Sequence variants of a minibinder against a stress-response A/B barrel domain-containing protein

Target sequence: MELCLAINLRMEHHVYFWLNEDRQTDHDRVFFEKGIEALLLSPNVASSHWGKPAATPERTVTDHSFDYAISLKFDSIESHKSYQEGDPIHDEFISEFKEWWSKVLVMDLA

Starting binder sequence (79 residues): GKSEEEFERELALSEEQKEMLREFVRRAEANPDPQLVREYQAKVKERFGAGGFAFFNFMAAILEEYRAIVERKRREAAQ

This is the structural model for those sequences.
Amino acid sequence: MELCLAINLRMEHHVYFWLNEDRQTDHDRVFFEKGIEALLLSPNVASSHWGKPAATPERTVTDHSFDYAISLKFDSIESHKSYQEGDPIHDEFISEFKEWWSKVLVMDLA
Amino acid sequence: GKSEEEFERELALSEEQKEMLREFVRRAEANPDPQLVREYQAKVKERFGAGGFAFFNFMAAILEEYRAIVERKRREAAQ
């Protein structure tokens, strides 16, 4: 029961990136976007979306200061674990971009 | 940063990359398998190097084809 529940629990993984100020050239941004595109297409990811701050109205509770965000859906906690640990495209993404951001915020939900 | 022309050159796949992509597509069409994706990521790293713009640009193309194939086959199986 507990193992089956843990294996099949759907969840969403949302990550917001603030890039360093010296990583804001047009080429840097396209390069980061290519990294995101490859990352989000990992076979461990059930579905995904990525974007930049939307042109919605600025409100006191709105935070449009991030540079990029990704939204990943996983069919199970096990798929999320496989993505976080030992996924080759995830490993390459982290290896390439870990020094590019000043802040990352992760919000997981189920 | 880089000029727009230099940028466009980096986005274009080389003839060798196109050939490898065609081989990948043929195999994925025959039998889609996440292990095939891992195999080709290893091939890309070995032949063209890990990381950098070129790596992620080519891997995105491979993975996009893979996802398109899987989605199409899922739809066909549901008919």

The site on the target, a stress-response A/B barrel domain-containing protein, comprised helical residues from D26 to L41 and from P88 to F97, with the adjoining loops. The binder laid helix 4 across this surface, with helix 1 near target H27 and V30 and helix 3 near target P88 and E92. All structures and mutation effects were computed by a model, not measured. Each variant was made from, and compared with, the best binder so far (the current lead), initially the starting design.

1. Mutation of F to Y at position 53, in binder helix 4, greatly reduced predicted binding. F53 had rested against target V30, F31 and K34, whereas the variant could not be placed reliably on the target. Tyrosine adds only a hydroxyl, which suggested that this largely nonpolar patch tolerated extra polarity or length poorly.

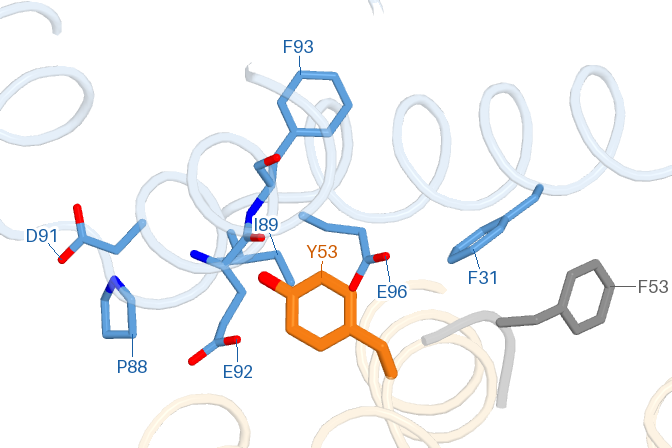
F to Y at position 53, overlaid on the earlier pose, with the old side chain gray, the new one orange and target residues including F31, I89 and F93 blue. Here and below, any dashes link polar atoms that lie close in one sampled model; the text counts only contacts that most of the models share.

2. With F to N at position 55, also in helix 4, the variant was expected to be a much weaker binder. The ring had lain against target I89 and E92, and no dependable complex was modelled without it. A small amide probably could not replace its nonpolar surface, whether at the interface or within the binder.

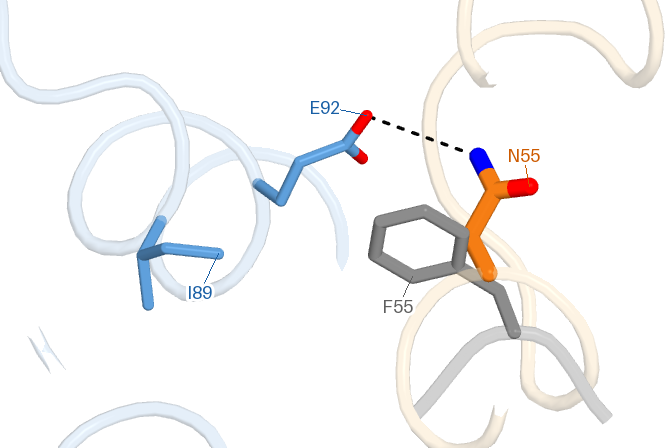
F to N at position 55, beside target I89 and E92.

3. Two helix 4 mutations, F to W at position 56 and R to P at position 67, were predicted to impair binding severely. F56 had sat between the target helices, among residues including F31, G35, F93 and F97, while binder R67 had hydrogen-bonded to the backbone of target S42 and V45. The variant's placement was uncertain. Crowding by tryptophan or helix disruption by proline could each have been responsible.

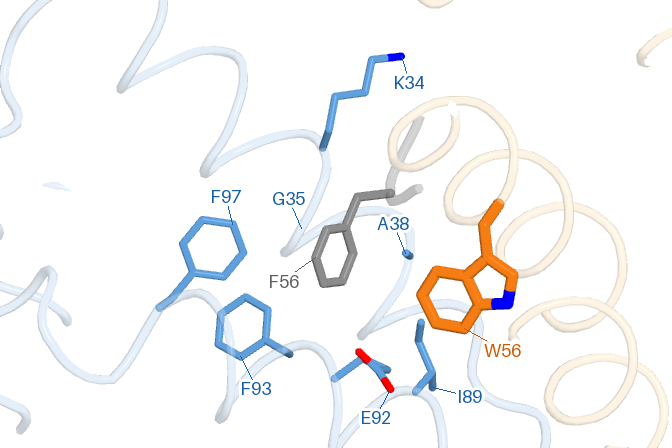
F to W at position 56, overlaid on the earlier pose, among target G35, A38, F93 and F97.

4. Combining L to F at position 11 with F to R at position 53 gave far lower predicted affinity. L11, in binder helix 1, had only grazed target K34, and the variant had no well-defined binding mode. A charge facing target V30 and F31 was a plausible cause, although the larger residue at position 11 may also have contributed.

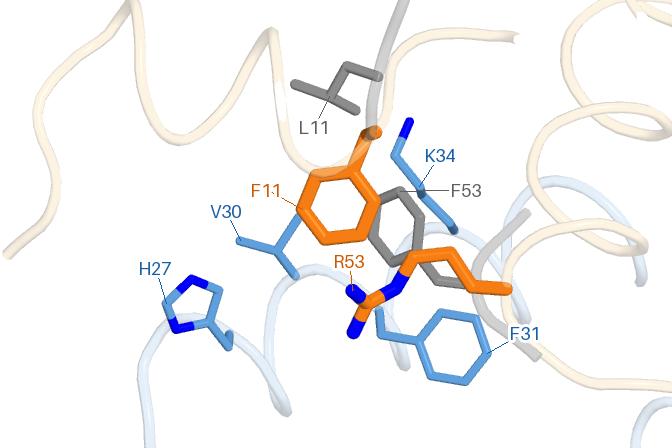
L to F at position 11 and F to R at position 53, with target H27, V30, F31 and K34.

5. The variant carrying E to Q at position 10 and A to V at position 60 was much less likely to bind, by the model. E10 in helix 1 had hydrogen-bonded to target H27, and A60 in helix 4 had fitted against target A38. No reliable arrangement emerged. Valine may have been too bulky for that close approach, but neither mutation was tested alone.

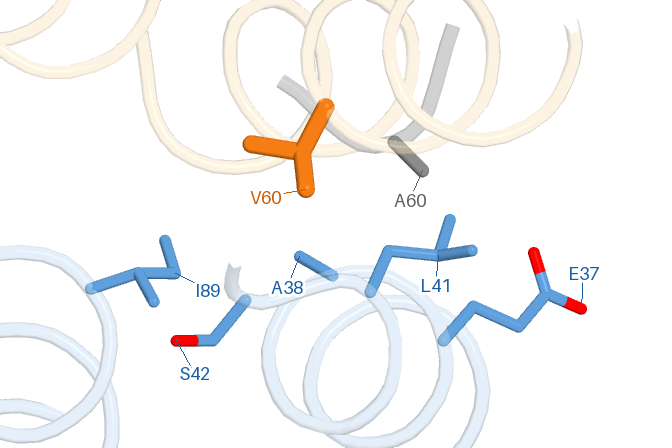
A to V at position 60, overlaid on the earlier pose, near target E37, A38 and L41.

6. Mutation of F to I at position 53 improved predicted binding, and the variant became the current lead. I53 met the same target residues as before, V30, F31 and K34. Elsewhere, binder V37 lost contact with target P43, and binder F55 with target I89. The contacts alone did not explain the gain, though a compact aliphatic side chain may have fitted the patch better than a ring.

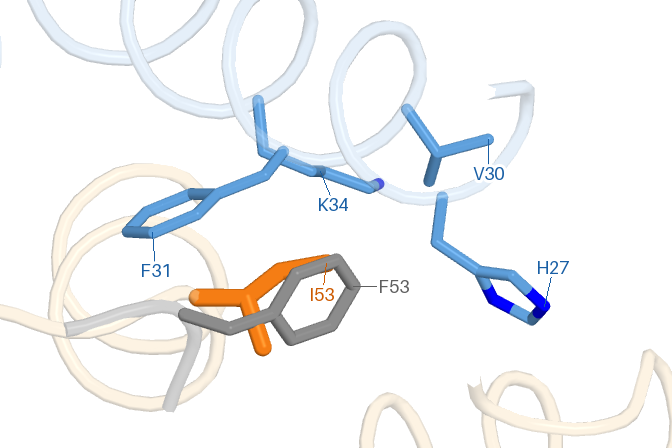
F to I at position 53, with target H27, V30, F31 and K34.

7. Predicted affinity was far lower after K to I at position 45 and M to R at position 59. K45 in helix 3 had formed a salt bridge with target E92, and M59 in helix 4 had touched target I89. The model could not settle on a complex. Loss of a polar partner for target E92, a charge placed against target I89, or both might have accounted for this.

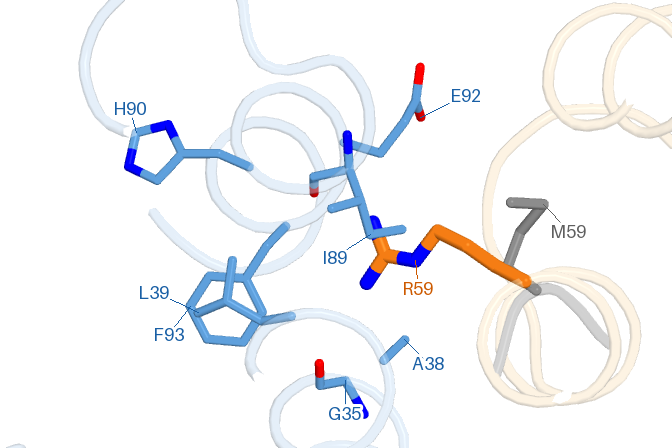
M to R at position 59, overlaid on the earlier pose, near target A38, I89 and F93.

8. Changing F to V at position 56 was predicted to impair binding greatly. In the current lead, this ring reached target F31, K34, G35 and A38 on one side and I89, E92, F93, E96 and F97 on the other. The variant lacked a trustworthy bound structure, presumably because valine, although hydrophobic, was too short to fill the groove.

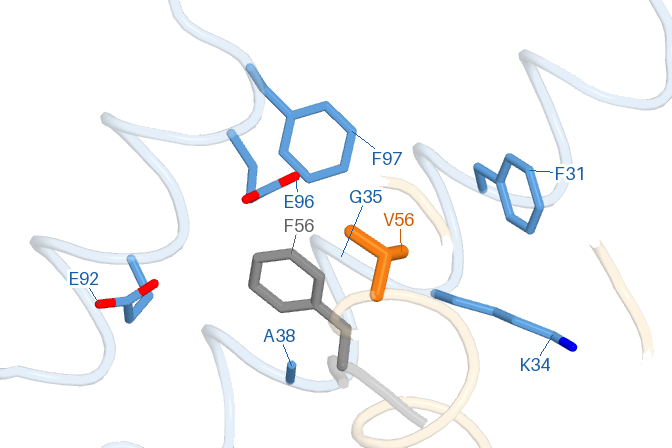
F to V at position 56, among target F31, G35, A38 and F97.

9. With Q to H at position 41, in helix 3, predicted binding was sharply reduced. Q41 had leaned on target P88 and hydrogen-bonded to the backbone of target P88 and I89, while the contacts of histidine could not be established. Its rigid, polar ring may have fitted poorly at the start of this target helix.

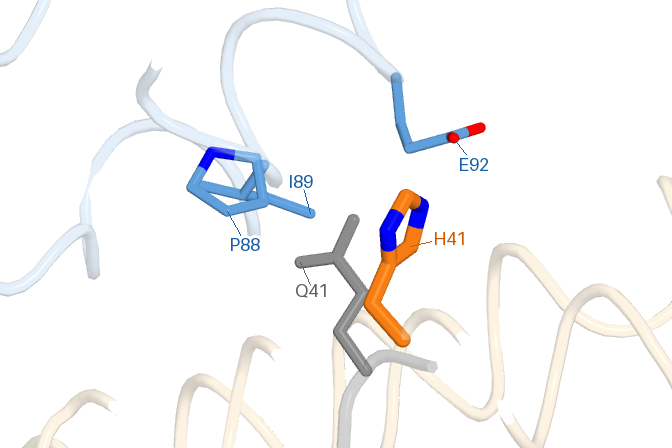
Q to H at position 41, overlaid on the earlier pose, beside target P88, I89 and E92.

10. Mutation of R to D at position 67 was expected to give a far weaker binder. R67 had run along target L41 and hydrogen-bonded to the backbone of target S42, V45 and A46. The variant was not docked convincingly. Aspartate is short and negatively charged, so it probably could neither reach this loop nor donate hydrogen bonds to its carbonyls.

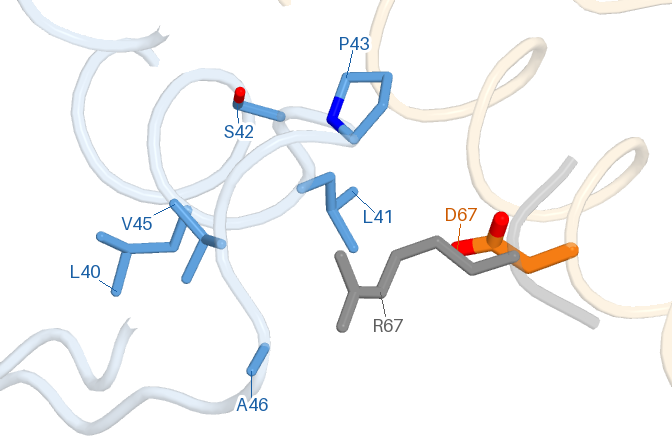
R to D at position 67, with target L41, S42, V45 and A46.

11. Together, K to E at position 2 and V to A at position 44 made binding much less likely, by the model. K2, in the binder's N-terminal loop, had touched target H27, whereas glutamate made no lasting contact. Neither residue at position 44, in helix 3, engaged the target consistently. Hydrogen bonds from binder R38 and R67 to the backbone of target G86 and A46, respectively, were also lost. Looser packing within the binder may have added to these losses, but the causes were not separated.

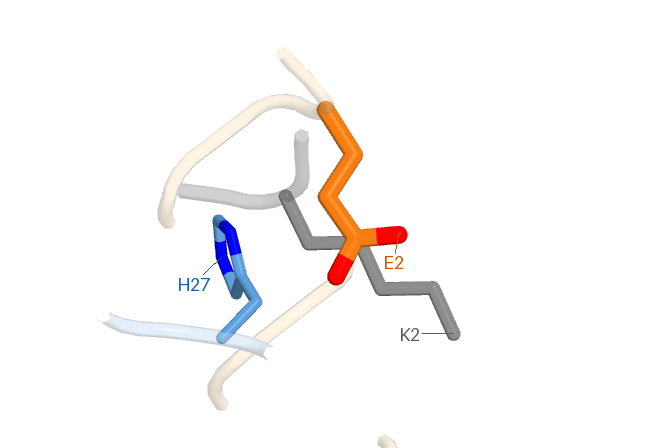
K to E at position 2, with target H27.

12. Changing L to Y at position 11 lowered predicted affinity by a wide margin. In the current lead, L11 lay against target K34, but with tyrosine the binding mode became uncertain. A large aromatic ring may have crowded the patch already occupied by binder I53.

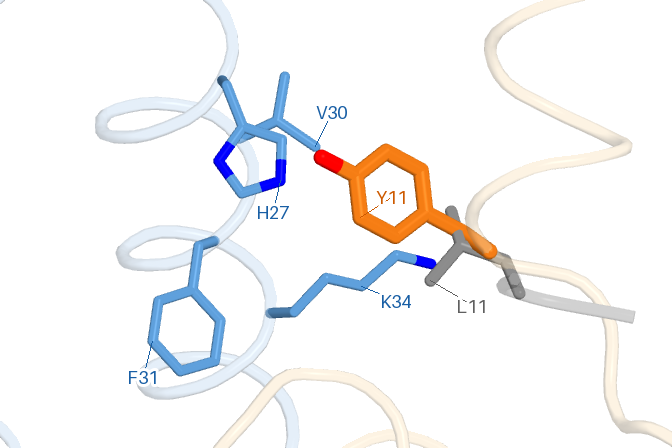
L to Y at position 11, near target H27, V30, F31 and K34.

13. The pairing of G to A at position 1 with L to F at position 11 greatly reduced predicted binding. The N-terminal residue had no persistent target contact before or after. F11 spread over target V30, F31 and K34, and binder E10 gained a hydrogen bond to target H27. However, binder I53 lost target V30 and K34, and binder E64 lost target L41. Although its effect was not isolated, the ring appeared to compete with binder I53, consistent with the tyrosine result.

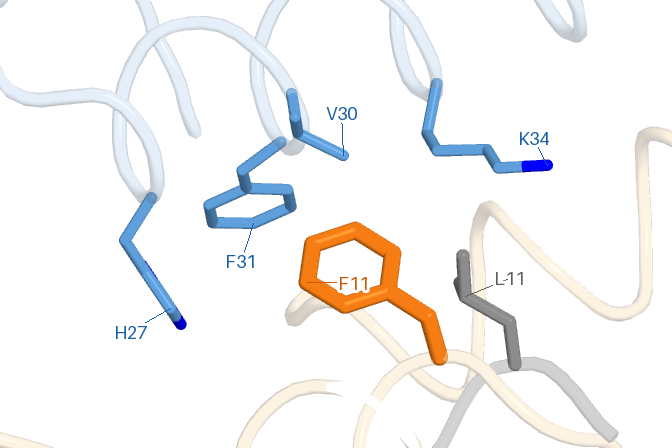
L to F at position 11, near target H27, V30, F31 and K34.

14. After Q to I at position 41 and K to Q at position 45, predicted binding was essentially unchanged, and the current lead was retained. I41 gave up the backbone hydrogen bonds but sat against target P88 and I89, while binder Q45 replaced the salt bridge to target E92 with a hydrogen bond. Binder V37 regained target P43, binder F56 and M59 lost target I89, and binder R67 lost its bond to target A46. Nonpolar contact and a neutral hydrogen bond apparently could substitute for the original interactions, at least in combination.

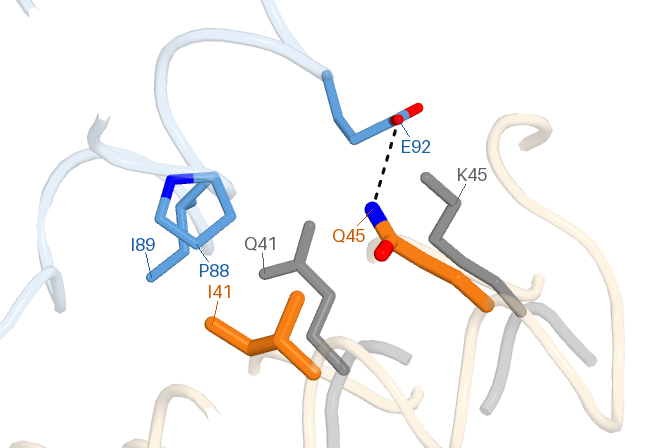
Q to I at position 41 and K to Q at position 45, with target P88, I89 and E92.

15. Mutation of L to N at position 63, in helix 4, was predicted to impair binding substantially. Leucine had covered target L41 and P43, whereas asparagine kept only the former and hydrogen-bonded to the backbone of target A38. Binder V37 picked up target P43, and binder E64 lost target L41. The new bond probably did not repay the cost of placing an amide on this hydrophobic surface.

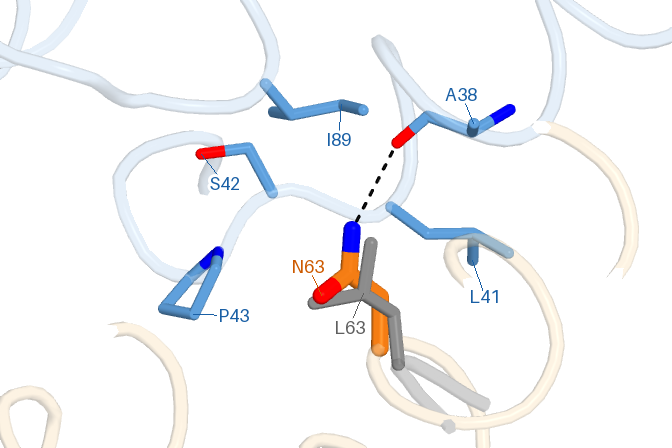
L to N at position 63, with target A38, L41 and P43.

16. The variant with E to R at position 64 and R to K at position 67 was expected to be a stronger binder and became the current lead. Both helix 4 positions stayed in contact with target L41. K67 kept the backbone hydrogen bonds to target S42 and V45, though not A46, and binder V37 regained target P43. These small shifts did not explain the gain. Added positive charge near target E37 might have helped, but no salt bridge to it was modelled and neither mutation was isolated.

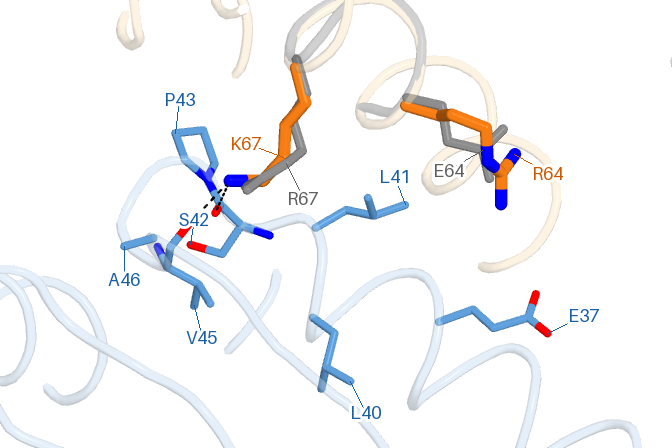
E to R at position 64 and R to K at position 67, with target E37, L41, S42 and V45.

17. With E to R at position 4 and F to I at position 7, both in helix 1, predicted affinity was higher, and both mutations were kept. E4 had made no stable target contact, whereas arginine lay against target V30 and formed a salt bridge with target E33. I7 retained target H27 and V30 and added target D26. Binder E8 gained a salt bridge with target K34, while binder V37 lost target P43. The pair probably seated helix 1 more favorably, with better-matched charges.

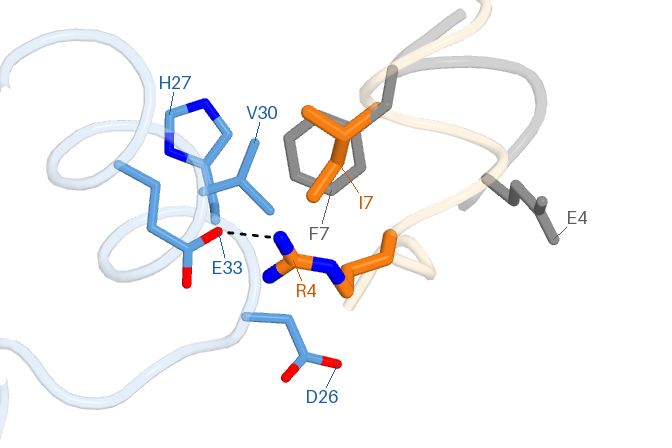
E to R at position 4 and F to I at position 7, with target D26, H27, V30 and E33.

Variant 17 was the best design overall, with far higher predicted affinity than the starting design and a confidently modelled interface. Its mutated residues were R4, I7, I53, R64 and K67.

Final binder sequence: GKSREEIERELALSEEQKEMLREFVRRAEANPDPQLVREYQAKVKERFGAGGIAFFNFMAAILREYKAIVERKRREAAQ

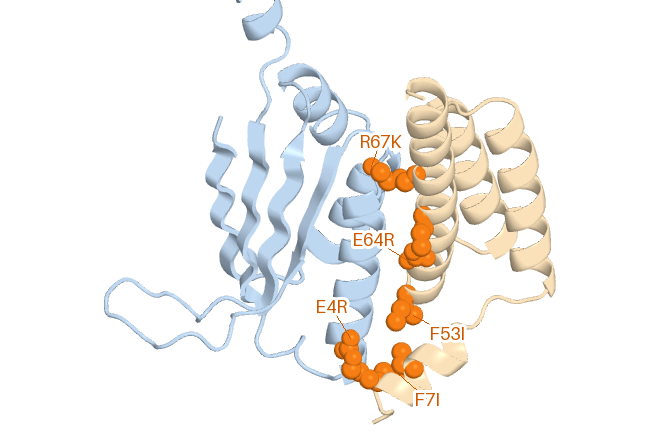
The whole final complex, with the target pale blue, the binder pale orange and side chains that differ from the start as orange spheres.

Against this target, the predictions favored a hydrophobic face on binder helix 4 with closely matched side-chain sizes. Binder F56 filled the groove between the target helices, supported by an aromatic F55, a compact I53 against target V30 and F31, and L63 against target L41 and P43. Binder M59 and the small A60 completed this face, although both were varied only alongside other mutations.

Around that core, the model favored a long, positive hydrogen-bond donor at binder position 67 for the backbone of target S42 and V45, best as lysine together with arginine at 64. It also favored arginine at binder position 4, opposite target E33, together with isoleucine at 7. In helix 3, Q41 with K45 and I41 with Q45 served about equally. The predictions argued against aromatic rings at binder position 11, histidine at 41, tyrosine at 53, asparagine at 55 or 63, a small residue at 56 and an acidic one at 67.